The target is a carboxymuconolactone decarboxylase-like domain-containing protein from Yersinia. The site is mostly helical, with hydrophobic side chains lying among charged ones, and the binder is a nanobody.

Target sequence: MVEQRLYFSKLSPATYEALVSASMSLDKSSLPKMLIELIFMRVSQINGCAFCLDMHGKFLRNHGFDNAKMDVIAGWKLSNLFSEAERAALDWAEAVTHITTSGTPDSTFNALKAHFTDTQISDLTFAISIMNAFNRLAVSLRQ

Starting nanobody: QVQLQESGGGLVQPGGSLRLSCAASGTTYGPKYMGWYRQAPGKERELVASIFYDAWPKYAESVEGRFTISRDNVKNTLYLQMNSLKPEDTAMYYCRDRRTKSWGQGTQVTVSS

Backbone model:
């Protein structure tokens, strides 16, 4: 059993609430809600956040996300279950999450333009960044 | 447009328990950020508990340890389990979708001997 280090939402309530509010503002995005949740799931896999994987996995399954597709998210590059738009978004999510090593290549960024508006790309990048922030808090403080 | 329906209120003795329910409908996806509020006579509406997805519950100090917020994602229903009830918990209880600021109709909880 992994014990919690600190209960950050209770200890830093104002900052936690601000981060939740930022996450909730994504509901105003024209990005499909299930795309955002797919990205949340993939980012959480990369960062190894079991708490976040359970939370977002439940959300996806409860809203009709296919179990076979769920099982292969980490292998998306070699799977035919993901649309070209989803593949571009997943590639970007990986690049931004690994930002210190990936360099967020121009080719990965430019592939997004075939599928998303500038506003949607900005929203997608915020979604990735916000999920990384929650993952870092939950993993480091052992939520 | 999300629609919220509270139920489960009633009259209970001090030390008793109640479980409030809030059914959400009228949305493609269930609301992610939900809360329970209460309003006692002559007072302003106050946050009692909130939950994000089905995690990170937050409680008002006055109810911490006695109340439990939870969510059934299959039924799209928010719950408030209220234990060790006190007369000062007497209030109209409302659920709220905190993103859209939608309110339910409320359910009365009365704690008296």
């Amino acid at each position: 059993m992994v014990e919690q280090r600190l209960y950050f939402s209770k200890l830093s309530p104002a900052t936690y609430e601000a981060l939740v509010s930022a996450s909730m503002s994504l509901d105003k995005s024209s990005l499909p809600k299930m795309l955002i949740e797919l990205i949340f799931m993939r980012v959480s896999q990369i960062n190894g956040c079991a708490f976040c994987l359970d939370m977002h996995g439940k959300f996806l399954r409860n809203h009709g996300f296919d179990n076979a597709k769920m099982d292969v998210i980490a292998g998306w590059k070699l799977s035919n279950l993901f649309s070209e738009a989803e593949r571009a978004a997943l590639d970007w999510a990986e690049a931004v999450t690994h930002i210190t090593t990936s360099g967020t290549p121009d080719s990965t960024f430019n592939a997004l333009k075939a599928h998303f508006t500038d506003t949607q790309i900005s929203d997608l990048t915020f979604a990735i960044s916000i999920m990384n922030a929650f993952n870092r808090l939950a993993v480091s403080l052992r939520q | 447009q999300v629609q919220l329906q509270e139920s489960g209120g009633g009259l209970v003795q001090p030390g008793g328990s109640l479980r409030l329910s809030c059914a959400a409908s009228g949305t493609t996806y269930g609301p992610k950020y939900m809360g329970w509020y209460r309003q006692a006579p002559g007072k302003e509406r106050e946050l009692v508990a909130s939950i994000f997805y089905d995690a990170w519950p937050k409680y008002a100090e006055s109810v911490e340890g006695r109340f439990t917020i939870s969510r059934d994602n299959v039924k799209n229903t928010l719950y408030l389990q209220m234990n060790s009830l006190k007369p000062e918990d007497t209030a109209m209880y409302y659920c709220r979708d905190r993103r859209t600021k939608s309110w339910g109709q409320g359910t009365q909880v009365t704690v008296s001997s």

Numbering is sequential along each chain, not by an antibody scheme. All structures and outcomes here are computed, so they forecast binding without measuring it. Each mutant is compared with the baseline, the best design up to that point.

## K58N

What does K58N do in CDR2? The modelled interface improves greatly. The lysine forms a salt bridge with target E17, whereas asparagine rests against target S9 and hydrogen-bonds to both its side chain and its backbone. A short polar group seems to suit this spot better than a long, flexible charge. This mutant becomes the baseline.

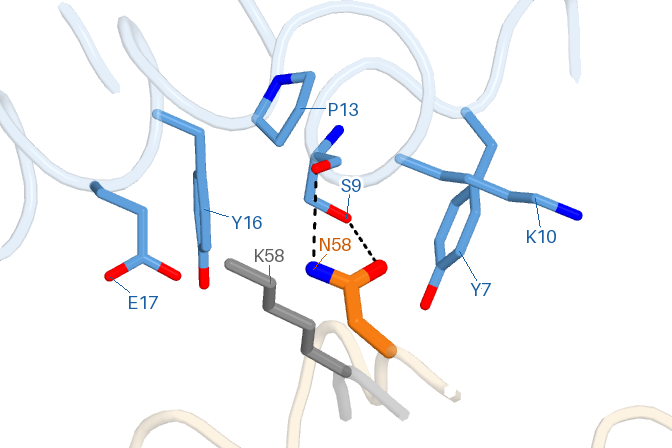
K58N near target S9 and E17, with the old side chain gray, the new one orange and target residues blue. Here and below, any dashes link polar atoms that lie close in one sampled model; a bond that most other predictions lack is treated as absent in the text.

## G30T and R99E

How do G30T in CDR1 and R99E in CDR3 fare? The mutant is more likely to bind, by the model. Glycine has no steady contact in the baseline, while threonine hydrogen-bonds to target H63 through backbone and side chain. Glutamate replaces a salt bridge to target D27 with a like charge, so threonine is the likelier contributor, though neither is tested alone. Both edits carry forward.

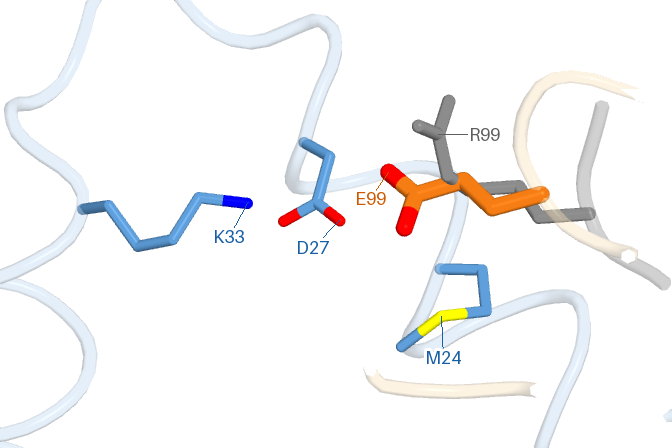
R99E beside target M24, D27 and K33.

## Y33L and P57T

What about Y33L in CDR1 with P57T in CDR2? The pair scores below the baseline. Leucine still touches target V20 and M24 but has no hydroxyl to hydrogen-bond with target E17. That loss may outweigh the extra hydrogen bond threonine makes to target Y7.

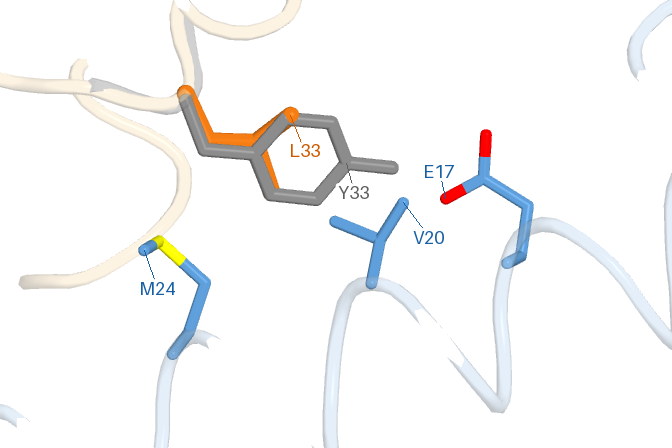
Y33L with target E17, V20 and M24.

## Y29F, Y53D and W56N

What happens with Y29F in CDR1 plus Y53D and W56N in CDR2? The modelled interface deteriorates sharply, and no reliable pose emerges. In the baseline, binder Y53 hydrogen-bonds to target E37 and lies against M55, H56 and F59, while binder W56 covers target F8, Y16 and F51, among others. Small polar replacements probably leave these surfaces bare, but no single edit can be blamed.

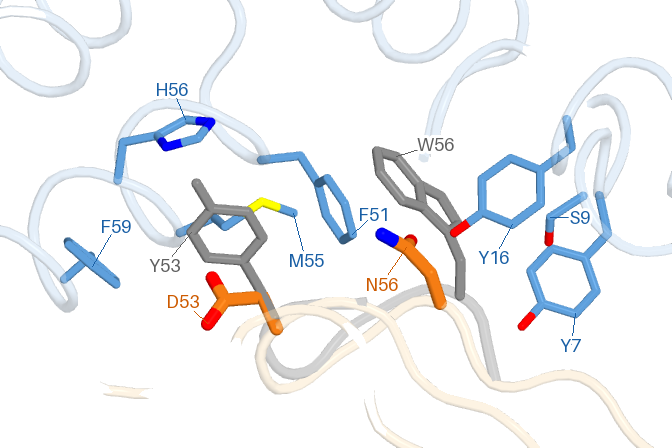
W56N and Y53D laid onto the earlier design's pose, near target Y16, F51, M55 and F59.

## Y33A and F52L

How does the model take Y33A with F52L in CDR2? The pair is predicted to be strongly deleterious. Alanine gives up target E17 and V20, keeping only M24, and leucine gives up target M24 and F134, keeping only V20. Shrinking both aromatics likely leaves this hydrophobic patch underfilled.

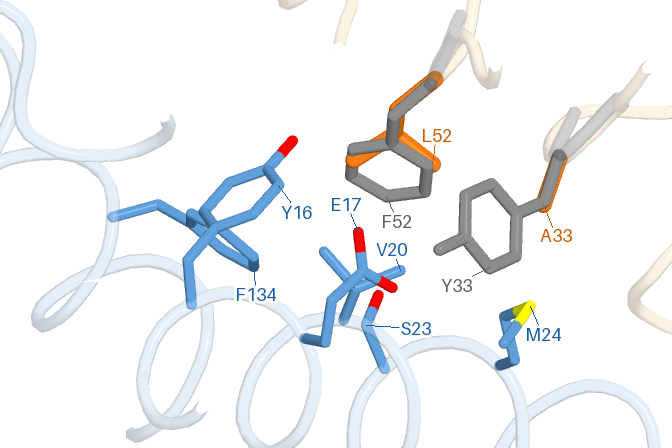
F52L and Y33A with target E17, V20, M24 and F134.

## Y29F and Y53V

And Y29F paired with Y53V? This mutant is far less likely to bind, by the model, which cannot place it with confidence. Phenylalanine keeps the ring that lies on target K33, M34, F59 and H63. Valine has neither tyrosine's reach nor its hydroxyl for target E37, making it the likelier cause.

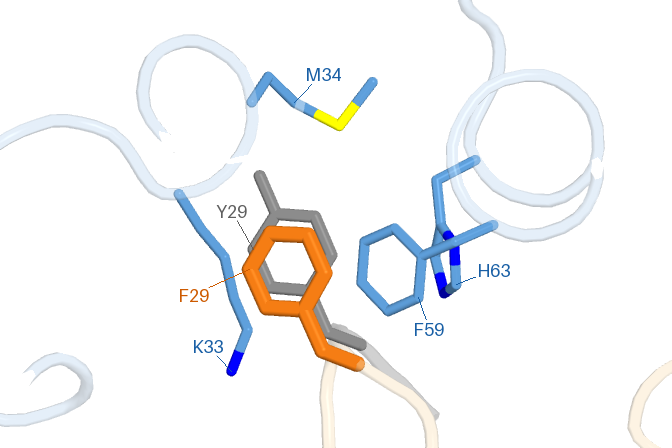
Y29F among target K33, M34, F59 and H63.

## W56K

What does W56K do alone? It scores far below the baseline. Lysine touches target Y7 and hydrogen-bonds to Q4, but abandons tryptophan's contacts with target F8, Y16, F51, M55 and F134. Binder D54 also loses its salt bridge to target K58. A charged side chain appears poorly suited to this largely aromatic surface.

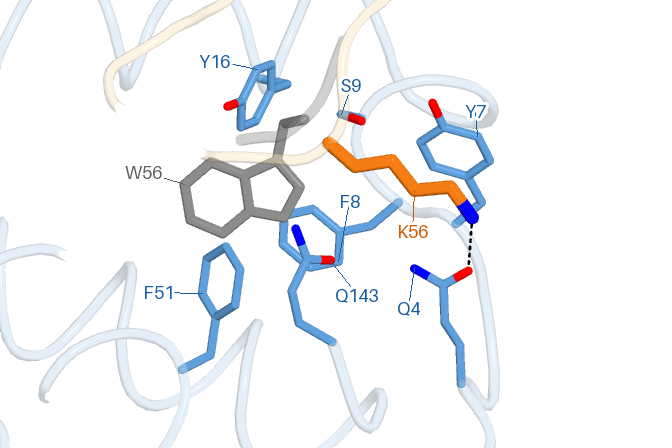
W56K with target Q4, Y7, F8, Y16 and F51.

## T30Q

Does T30Q change anything? It is predicted to be neutral. Glutamine keeps the backbone hydrogen bond to target H63 and trades the side-chain one for packing, apparently an even exchange. Threonine stays.

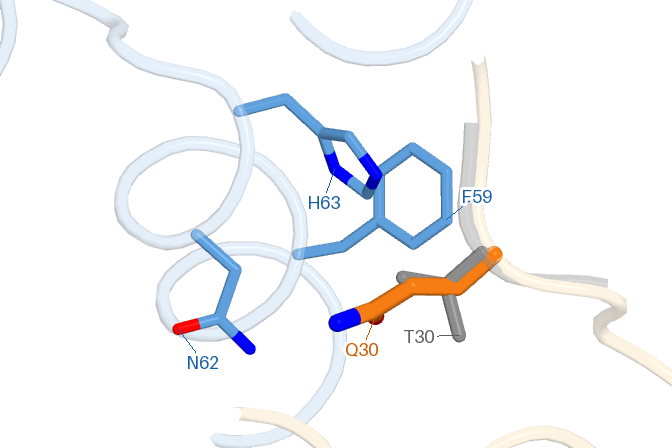
T30Q near target F59, N62 and H63.

## Y29F, W56M and E99G

What comes of combining Y29F, W56M and E99G? The modelled interface improves. Phenylalanine keeps all of tyrosine's contacts, so that hydroxyl looks dispensable. Methionine covers less than tryptophan but, unlike lysine, stays on target F8, Y16 and F51 as well as Y7. Glycine removes the negative charge beside target D27, and binder K32 gains a salt bridge to target E37. Better electrostatics may explain the gain, though the edits cannot be separated. All three enter the baseline.

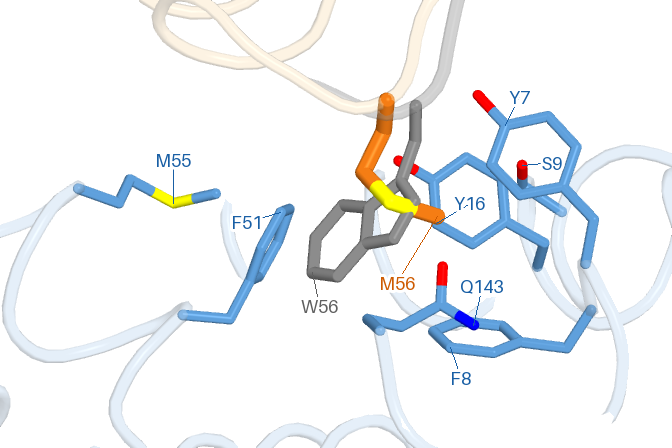
W56M with target Y7, F8, Y16 and F51.

## K32T, Y53H and D54L

How do K32T in CDR1 and Y53H and D54L in CDR2 fare together? The mutant scores far below the baseline. Threonine drops the salt bridges to target D27 and E37, and histidine keeps only target M55 of tyrosine's partners. Leucine finds target H56, M131 and F134 but forfeits the salt bridge to target K58. The new packing seems a poor substitute for so much polar pairing.

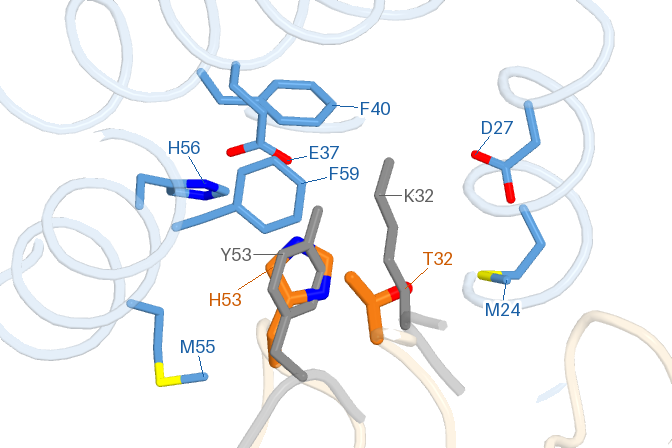
Y53H and K32T near target D27, E37, M55 and F59.

## K101G

Does K101G in CDR3 matter? The prediction is essentially unchanged. Neither residue makes steady contact with the target, which probably explains the indifference, and the baseline stands.

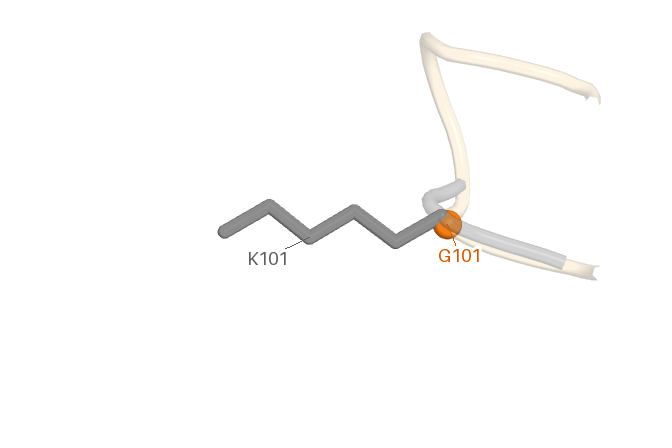
K101G, with no target residue close enough to draw.

## R98K and K101G

What if R98K, also in CDR3, joins K101G? The mutant scores level with the baseline and is not kept. Arginine forms a salt bridge with target E17, which lysine only grazes, and binder position 101 again makes no steady contact. That bridge appears dispensable, at least with a positive charge still there.

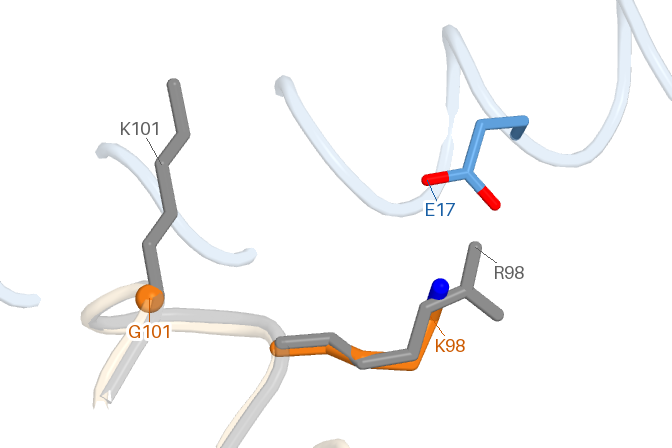
R98K and K101G, with target E17.

## P31L and Y53R

What about P31L in CDR1 with Y53R? The modelled interface deteriorates badly. Arginine forms a salt bridge with target E37 but loses tyrosine's contact with target F59, and binder D54 parts from target K58. Charge may be no substitute for the ring. Binder position 31 has no steady contact either way, though removing proline could reshape the loop.

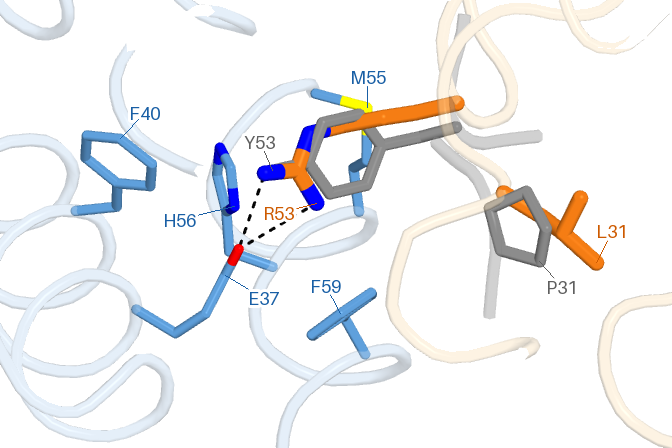
Y53R and P31L with target E37, M55, H56 and F59.

## A55P and R98Q

How does A55P in CDR2 do alongside R98Q? The model finds binding much less likely. Proline adds target M55 to alanine's contact with F51, but binder D54 loses target K58 and binder M56 loses target Y7, suggesting a distorted loop. Glutamine also gives up the salt bridge to target E17, so either edit could be responsible.

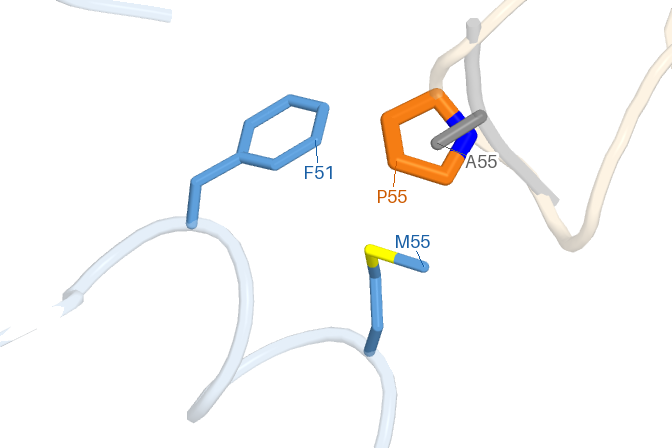
A55P next to target F51 and M55.

## F29H, P57I and N58Y

What do F29H, P57I and N58Y do together? They are predicted to be highly deleterious. The more polar histidine keeps target K33 and H63 but leaves the hydrophobic M34 and F59. Isoleucine loses proline's backbone hydrogen bond to target Y7, and tyrosine loses asparagine's hold on target S9. Both loops probably sit less securely.

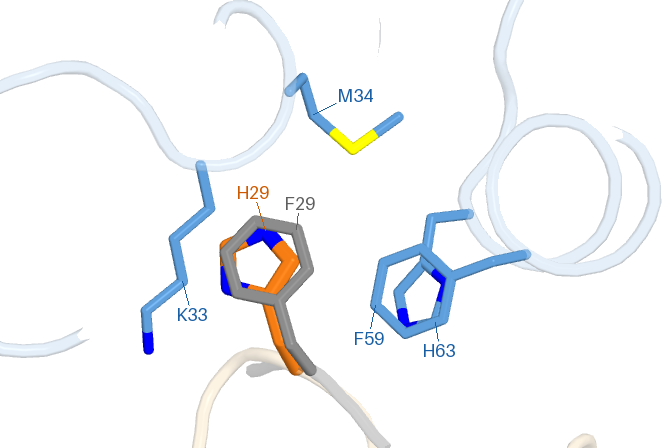
F29H with target K33, M34, F59 and H63.

## T28D

Does T28D in CDR1 make a difference? The modelled interface holds steady. Both side chains only brush target H63, so the added charge presumably has little to act on. The baseline is retained.

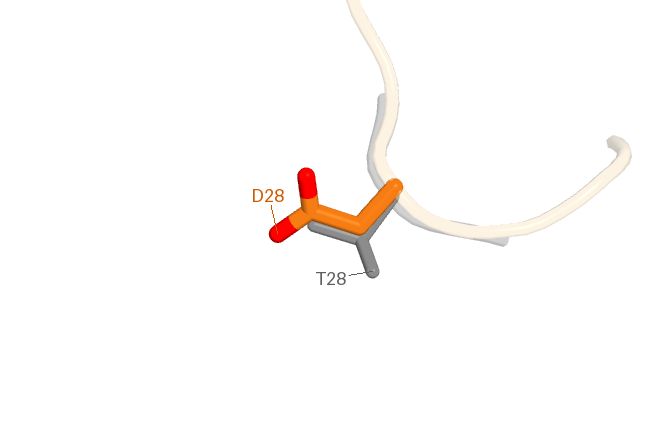
T28D, with no target residue near enough to show.

## What this target wants

The best design carries Y29F, G30T, W56M, K58N and R99G, and is far more likely to bind than the start, by the model.

Final nanobody: QVQLQESGGGLVQPGGSLRLSCAASGTTFTPKYMGWYRQAPGKERELVASIFYDAMPNYAESVEGRFTISRDNVKNTLYLQMNSLKPEDTAMYYCRDRGTKSWGQGTQVTVSS

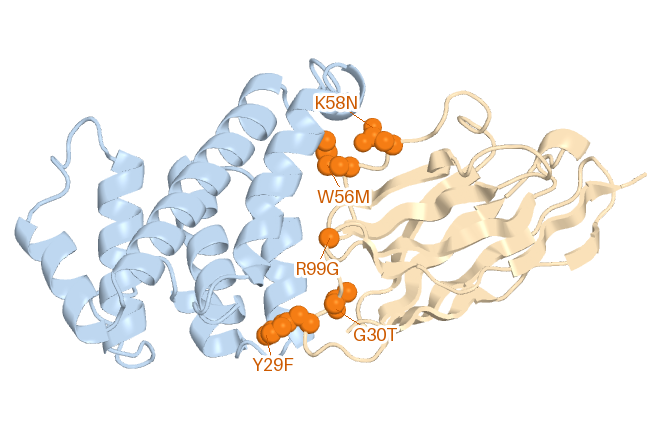
The final complex, with the target pale blue, the binder pale orange and side chains that differ from the start as orange spheres.

The predictions favor an interface carried by CDR1 and CDR2. In CDR1, that means phenylalanine or tyrosine at 29 against target M34 and F59, and threonine or glutamine at 30 by target H63. The best design also keeps lysine at 32 for target D27 and E37, and tyrosine at 33 for target E17, V20 and M24.

In CDR2, the predictions favor keeping F52 over target V20, Y53 between target E37 and F59, and D54 opposite target K58. Binder position 56 suits methionine or tryptophan against the target's aromatic residues, and 58 suits asparagine beside target S9.

The clearest thing to avoid is lysine at binder position 56. Shrinking the aromatics at 33 and 52, replacing Y53, and moving prolines into or out of the loops also look unfavorable, although each is seen only alongside other edits. Binder positions 28 and 101 tolerate the changes tried, and 99 needs no side chain in the best predicted interface.